Edits to a minibinder against a restriction endonuclease

The binder covers an exposed strand near the C-terminus of its target, a restriction endonuclease from Pseudomonadota, along with neighbouring patches on the helices beside that strand. Every structure and binding outcome described here is computed, and none has been measured.

The target sequence is: MAWTEIEAYLAAMPPYEFQELVGSLLKAMGYHVAWIAPPGKGGGTDIIAYNDPLGTRPPRIKVQVKRNANSPRIDVRDMRSFMAVLGEGDVGLFVALSGFTKDADYEARQSHRRINLIDARKLLGLWTAHYAQLDDVARTRMPLKPVWFLAGDE

The starting binder, 93 residues long, is: SVKRVKKGGVDIVLDENGNISISVTRKAGQSPEDAVAIMLKNALEFVRKQGLLSPSMLRALRELAPALLKALRKNVGKTVTFKLKPIYEFDHN

Predicted starting complex, target first:
């Protein structure tokens, strides 16, 4: 039930804010975000990130973001278009709230390029797992509150 | 960033993953009830300062107290550690 509400929240987010949300998540995960495309100027690559601040260490991470949950799932044609913008040694990250067809997923897994696919549910999982590392501005993009539990046998 | 307080035989850590570890070492001659009381005082102060005080935090600490008491009755001089973990919900405010 909370899932449906969060999915609707993300789908209502303006596209440029959604790109900023994904960029903030990457920063919280320890990546250095070099570039986020201006609103309305996506052009096939929406975010460029690196493992280091100077961008001298491989891999370069190229991110495509598809916020519109009313769109069809990402199909093989969309996946091949994304793969075409990846250079040698690039890692691809495809974030799509509508998700991916089985054929698109299979195409990505067969690629010799490293391509990670993030649907809405996986995006939420990453956001919660790294919520503590988000800065204050990032947290305002999708605010969550903690419910505390005494941990069992872990 | 990591936040920590260590006093009165109580070591409380808010780690980089957002979990809170509470470690208590009961001294010889200290009653387990006194050790739990010190833990509760220190934990409440810590979570208040971190902005983490909430009904769910109070409930978690209320559950921790008897579990810690039981463990401390068995353990003098040894460190007993409990962990509090968050599960996140959408904040409508």
């Amino acid at each position: 039930m909370a899932w449906t509400e969060i999915e609707a929240y993300l789908a209502a987010m303006p596209p440029y804010e959604f790109q900023e949300l994904v960029g903030s998540l990457l920063k919280a995960m320890g990546y250095h975000v070099a570039w986020i495309a201006p609103p309305g100027k996506g052009g096939g690559t929406d975010i460029i990130a690196y493992n280091d601040p100077l961008g001298t260490r491989p891999p370069r991470i190229k991110v495509q973001v598809k916020r519109n949950a009313n769109s069809p799932r990402i199909d093989v044609r969309d996946m091949r278009s994304f793969m075409a913008v990846l250079g040698e040694g690039d890692v691809g990250l495809f974030v799509a709230l509508s998700g991916f067809t089985k054929d698109a997923d299979y195409e990505a897994r067969q690629s010799h390029r490293r391509i990670n696919l993030i649907d809405a549910r996986k995006l939420l999982g990453l956001w919660t797992a790294h919520y503590a590392q988000l800065d204050d501005v990032a947290r305002t993009r999708m605010p969550l509150k903690p419910v505390w539990f005494l941990a069992g046998d872990e | 960033s990591v936040k920590r307080v260590k006093k009165g035989g109580v070591d409380i850590v808010l780690d980089e993953n957002g979990n809170i570890s509470i470690s208590v070492t009961r001294k010889a001659g200290q009653s387990p009830e006194d050790a739990v009381a010190i833990m509760l005082k220190n934990a409440l102060e810590f979570v208040r300062k971190q902005g983490l005080l909430s009904p769910s935090m109070l409930r978690a600490l209320r559950e921790l107290a008897p579990a810690l008491l039981k463990a401390l009755r068995k353990n003098v001089g040894k460190t007993v550690t409990f962990k509090l973990k968050p599960i996140y919900e959408f904040d409508h405010n």

The binder's fourth strand pairs with the target strand through backbone hydrogen bonds, from binder K83 opposite target A151 to binder D91 opposite target P143. The binder's second helix lies over target W148 and L150, while binder Y88 and F90 reach the target's helices. Each candidate is compared with the baseline, the best design up to that point.

According to the structural model, Y88D decreases binding to the target. The original tyrosine rests against target T128, Y131, L144, K145 and P146, whereas the aspartate variant cannot be placed with confidence. A short, charged side chain probably leaves this largely nonpolar pocket unfilled.

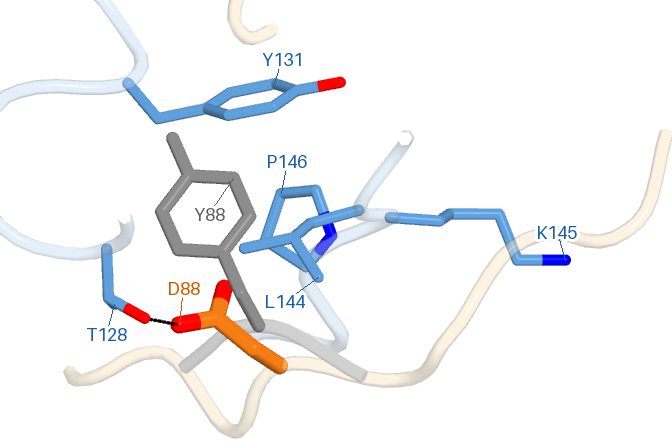
Y88D beside target T128, Y131, L144, K145 and P146, with the old side chain gray, the new one orange and target residues blue. Here and below, any dashes link polar atoms that lie close in one sampled model; only those that persist from model to model count as bonds in the text.

The sequence containing S56V/M57F/P86F is predicted to bind more loosely. All three binder positions still touch target W148, but valine has no hydroxyl to continue serine's hydrogen bond to the W148 backbone. That loss may matter, although two bulky rings arrive at the same time.

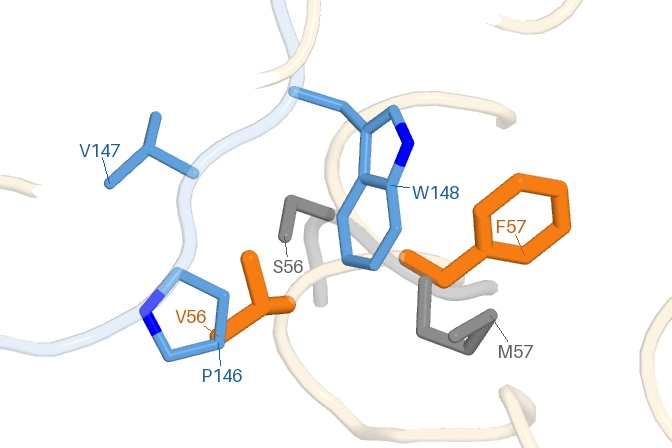
S56V and M57F with target P146, V147 and W148.

Modeling suggests that, upon E63D/P86E/Y88I, the binder loses affinity. Isoleucine keeps contact with target T128, L144 and P146 but does not reach Y131 or K145, and glutamate brings a charge against P146 and W148. Either could be costly, while helix position 63 only grazes target L150 before and after.

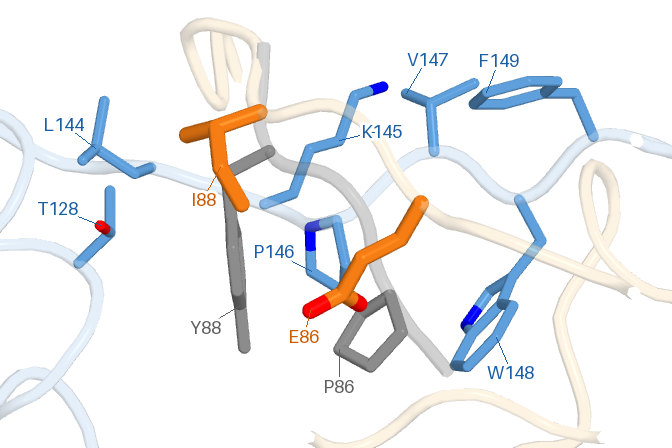
Y88I and P86E near target T128, L144, P146 and W148.

Following M57V/L84F/D91I, the binder is expected to bind more weakly. Positions 57 and 84 keep their partners, target W148 for both and L150 for the latter. Isoleucine 91 holds the backbone bond to target P143 but no longer nestles against P143 and L144. Contacts also shift elsewhere, and no single edit can be blamed.

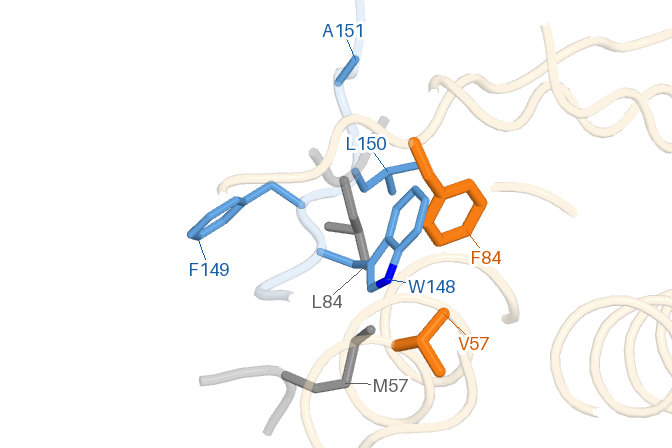
L84F and M57V beside target W148, F149, L150 and A151.

Adding S56V/L84I/Y88I should make binding far weaker. No reliable arrangement of the complex emerges. The edits remove the serine hydroxyl, reshape the side chain over target W148 and L150, and take the ring out of the pocket at Y131, so several small defects may be compounding.

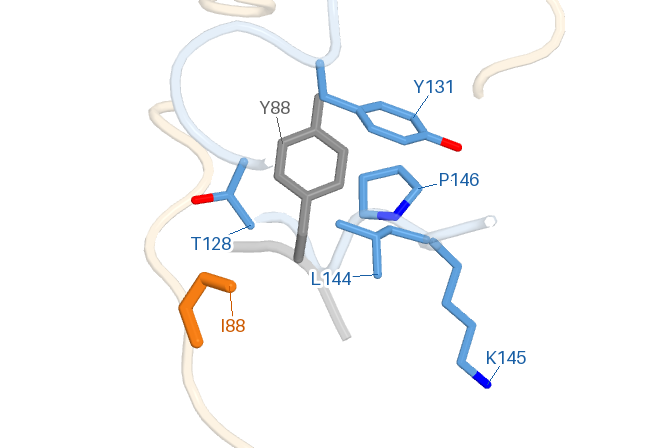
Y88I with target T128, Y131, L144, K145 and P146, the variant laid onto the earlier design's pose.

Incorporating E89Y is predicted to leave affinity about the same. Tyrosine keeps glutamate's backbone bond to target K145 and its contact with V147. Strand pairing uses main-chain atoms, which may explain the tolerance, and the baseline remains the starting design.

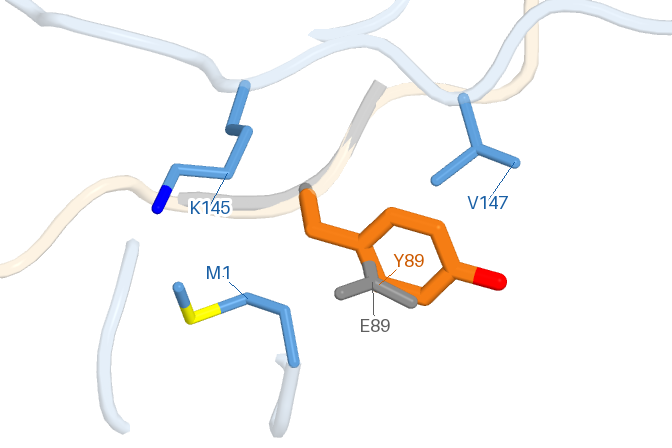
E89Y next to target K145 and V147.

In the structural model, K85R/P86D/F90Y decreases binding. The variant's position on the target is uncertain. In the baseline, K85 pairs with target F149, P86 lies against P146 and W148, and F90 meets E5, I6 and Y9. Burying a carboxylate at 86 or a hydroxyl at 90 could be unfavorable.

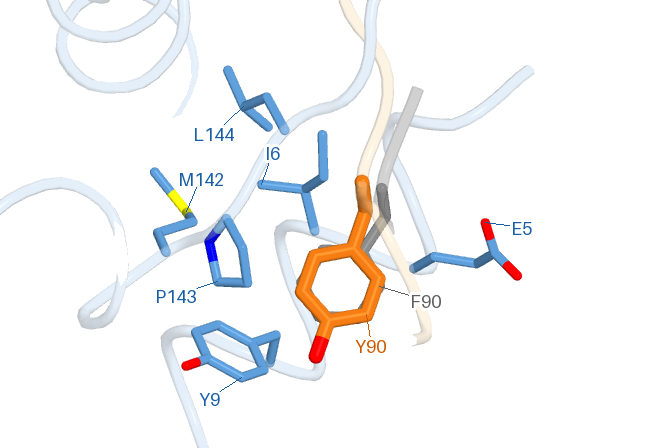
F90Y among target E5, I6, Y9 and L144.

The sequence containing L84E/Y88W/D91I binds more loosely in the prediction. It yields no trustworthy complex from which to read contacts. Glutamate replaces a leucine that covers nonpolar target W148 and L150, a plausible penalty, but its effect cannot be separated from the larger ring at 88 or the isoleucine at 91.

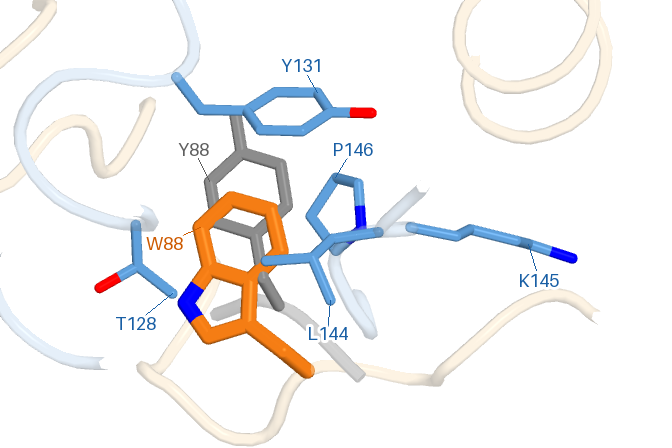
Y88W with target T128, Y131, L144, K145 and P146.

Upon E16D/L52R/Y88K, the modelled binder loses affinity. Again the docking is unresolved. Binder E16 originally makes a backbone hydrogen bond to target Q133, and L52 touches W148. The other two edits both put positive charge on nonpolar surface, with lysine 88 also close to target K145.

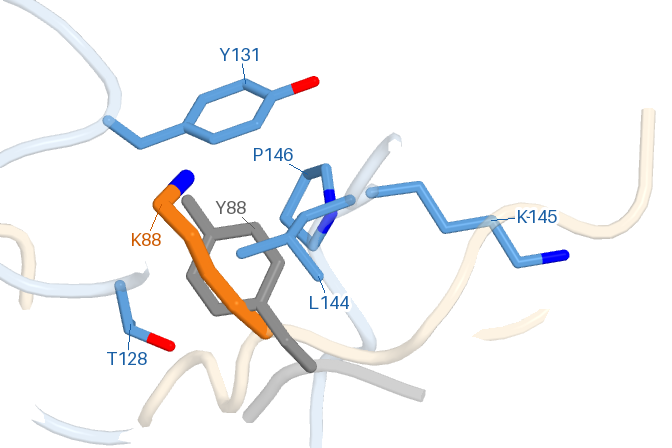
Y88K near target Y131, L144, K145 and P146.

Following T25I/Y88E/D91N, predicted binding is much weaker. The model finds no convincing placement. Binder T25 has no stable contact to lose, and D91 sits at the end of the paired strand. Glutamate at 88 is a likely contributor, since aspartate there is harmful by itself.

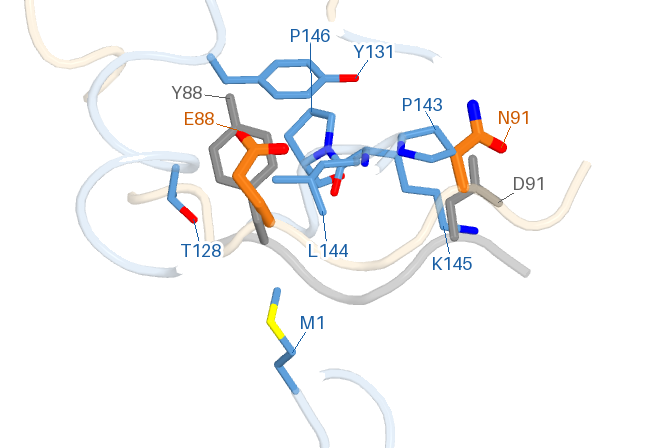
Y88E and D91N with target Y131, P143, L144 and K145.

Adding I20F should make little difference to binding. From the binder's third strand, phenylalanine touches target W148 as isoleucine does, while binder L84 loses its contact with that residue. The larger side chain seems to trade one contact for another, and it is not kept.

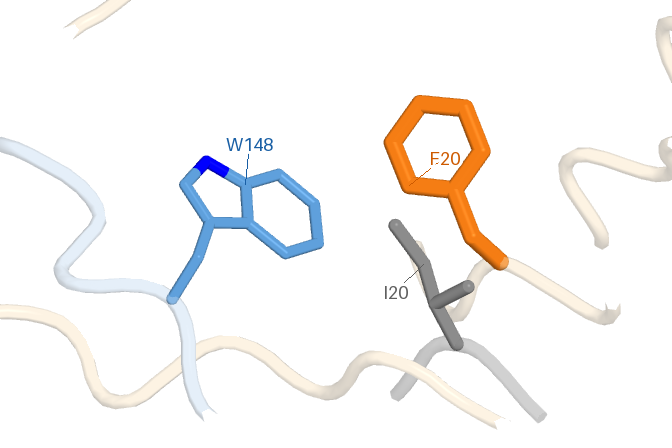
I20F beside target W148.

Incorporating L52F/I87R/F90Q is expected to reduce affinity. Position 52 still meets target W148, and arginine 87 preserves the backbone bond to V147 and the contact with F149. Glutamine 90, however, retains only I6 from the patch of E5, I6 and Y9, suggesting that a polar side chain covers it poorly.

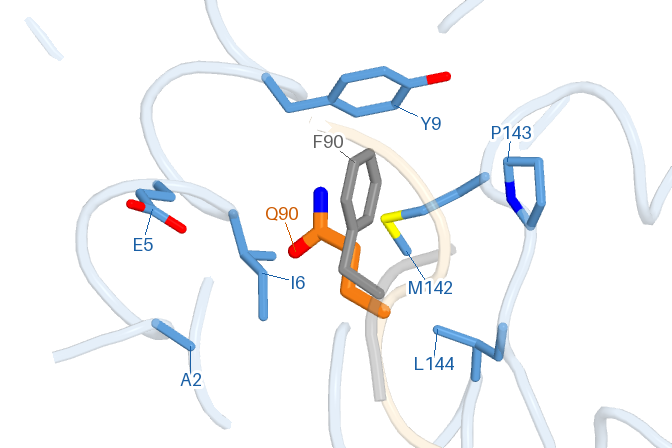
F90Q facing target E5, I6 and Y9.

According to the model, L84Y decreases binding. Tyrosine still touches target W148 and L150, but binder A60 loses W148 and F149, and binder L64 loses L150. The larger ring appears to prop the binder's helix away from the target strand.

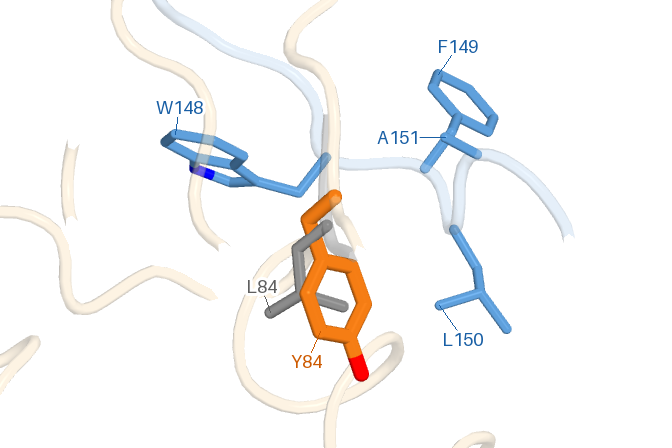
L84Y with target W148, F149 and L150, the old binder laid onto the new pose.

The sequence containing E63A is predicted to bind about as tightly as the baseline. Both side chains only brush target L150, so this helix position seems peripheral. The edit is not retained.

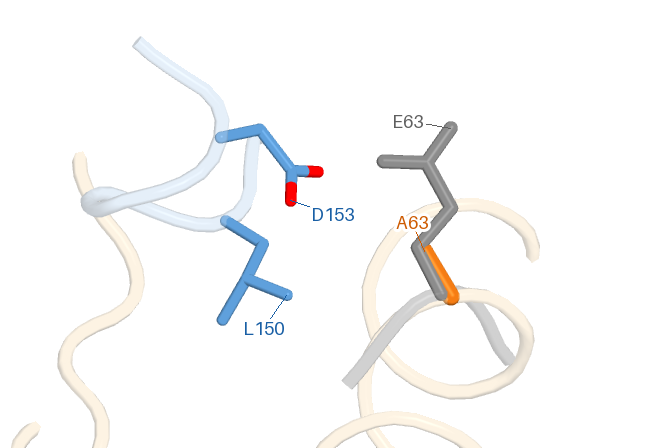
E63A near target L150 and D153.

Modeling suggests that, upon Y88W alone, the binder gains a great deal of affinity. Tryptophan meets the same target residues as tyrosine, T128, Y131, L144, K145 and P146, and its broader ring probably fills the pocket more completely. Binder E89 also gains a salt bridge to target K145, while the bond from binder E16 to Q133 disappears. The earlier loss with L84E/Y88W/D91I therefore points to the accompanying edits. This candidate becomes the baseline.

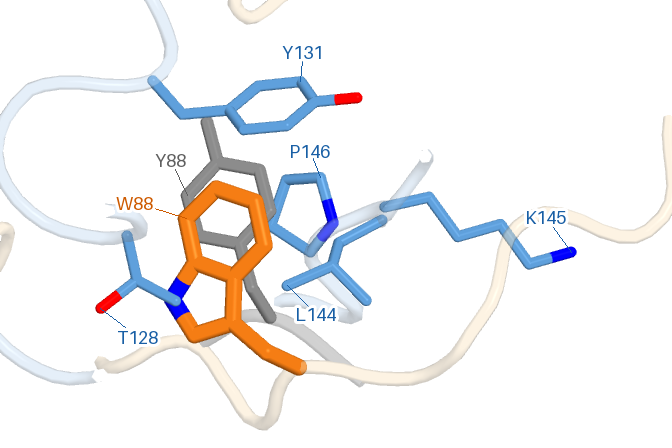
Y88W among target T128, Y131, L144, K145 and P146.

Following A60S/P86V/F90L, the binder is predicted to bind more strongly still. Where alanine only touches target W148, serine forms hydrogen bonds to the backbone of W148 and F149. Valine, well suited to a strand, keeps proline's contacts with P146 and W148, and leucine keeps phenylalanine's with E5, I6, Y9 and L144. Binder H92 also regains a hydrogen bond to target E5. The serine bonds are an appealing explanation, but the credit belongs to the set, and all three edits enter the baseline.

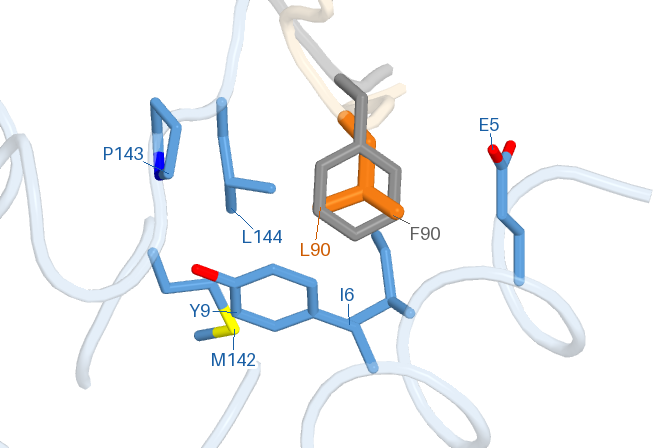
F90L against target E5, I6, Y9 and L144.

Adding S56P should make binding far weaker. Serine in the baseline bonds to the backbone of target P146 and W148 and touches V147, whereas proline makes only a glancing contact with W148. Binder S60 also loses its bond to F149. Proline lacks the hydroxyl and may distort the helix as well.

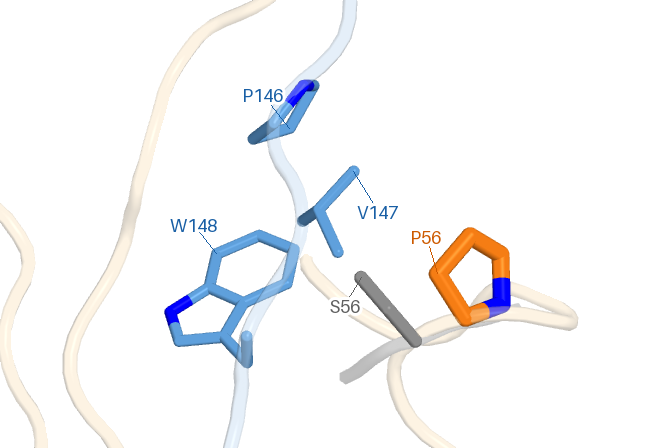
S56P beside target P146, V147 and W148.

Incorporating V86I/E89D/D91I reduces predicted affinity. Positions 86 and 91 keep their contacts. The shorter aspartate at 89 holds its backbone bond but loses the salt bridge to target K145 and its side-chain contacts with K145 and V147. This is the most visible cause, though it is not tested alone.

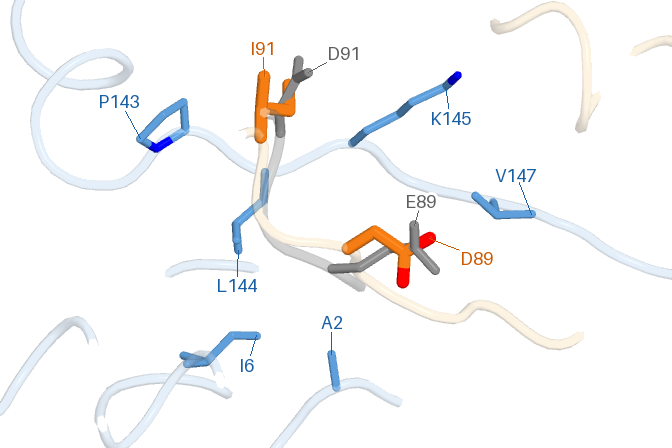
E89D and D91I near target P143, L144, K145 and V147.

The best design overall carries A60S/P86V/Y88W/F90L. It is predicted to bind far better than the starting binder, and its interface is modelled with confidence.

Its sequence is: SVKRVKKGGVDIVLDENGNISISVTRKAGQSPEDAVAIMLKNALEFVRKQGLLSPSMLRSLRELAPALLKALRKNVGKTVTFKLKVIWELDHN

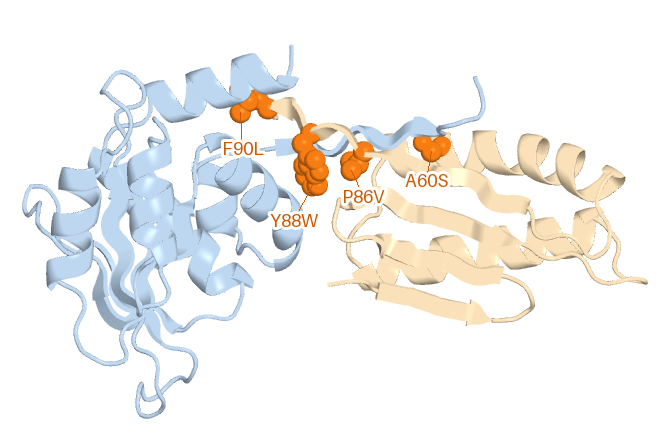
The whole final complex, with the target pale blue, the binder pale orange and the side chains that differ from the start as orange spheres.

The predictions favor a binder that pairs a strand with target residues 143 to 151 and anchors it with a large aromatic side chain at binder position 88. Tryptophan does best in that pocket between T128, Y131, L144, K145 and P146, and every candidate with a smaller or charged residue there fares worse. Around target W148 and L150, the favored side chains are nonpolar and of moderate size, with leucine at 84 and valine at 86. Position 90 appears to need a hydrophobic residue, such as leucine, against target I6, Y9 and L144.

On the binder's helix, the best model has serines at 56 and 60, small enough to approach the target strand and bond to its backbone. Glutamate at 89 can reach target K145, although tyrosine is tolerated there in the starting design, and positions 20 and 63 accept some change. The computed results argue against proline at 56, tyrosine at 84 and aspartate at 88. On the weaker evidence of combined edits, they also discourage charge at 84 or 86, a polar residue at 90, and loss of the hydroxyl at 56.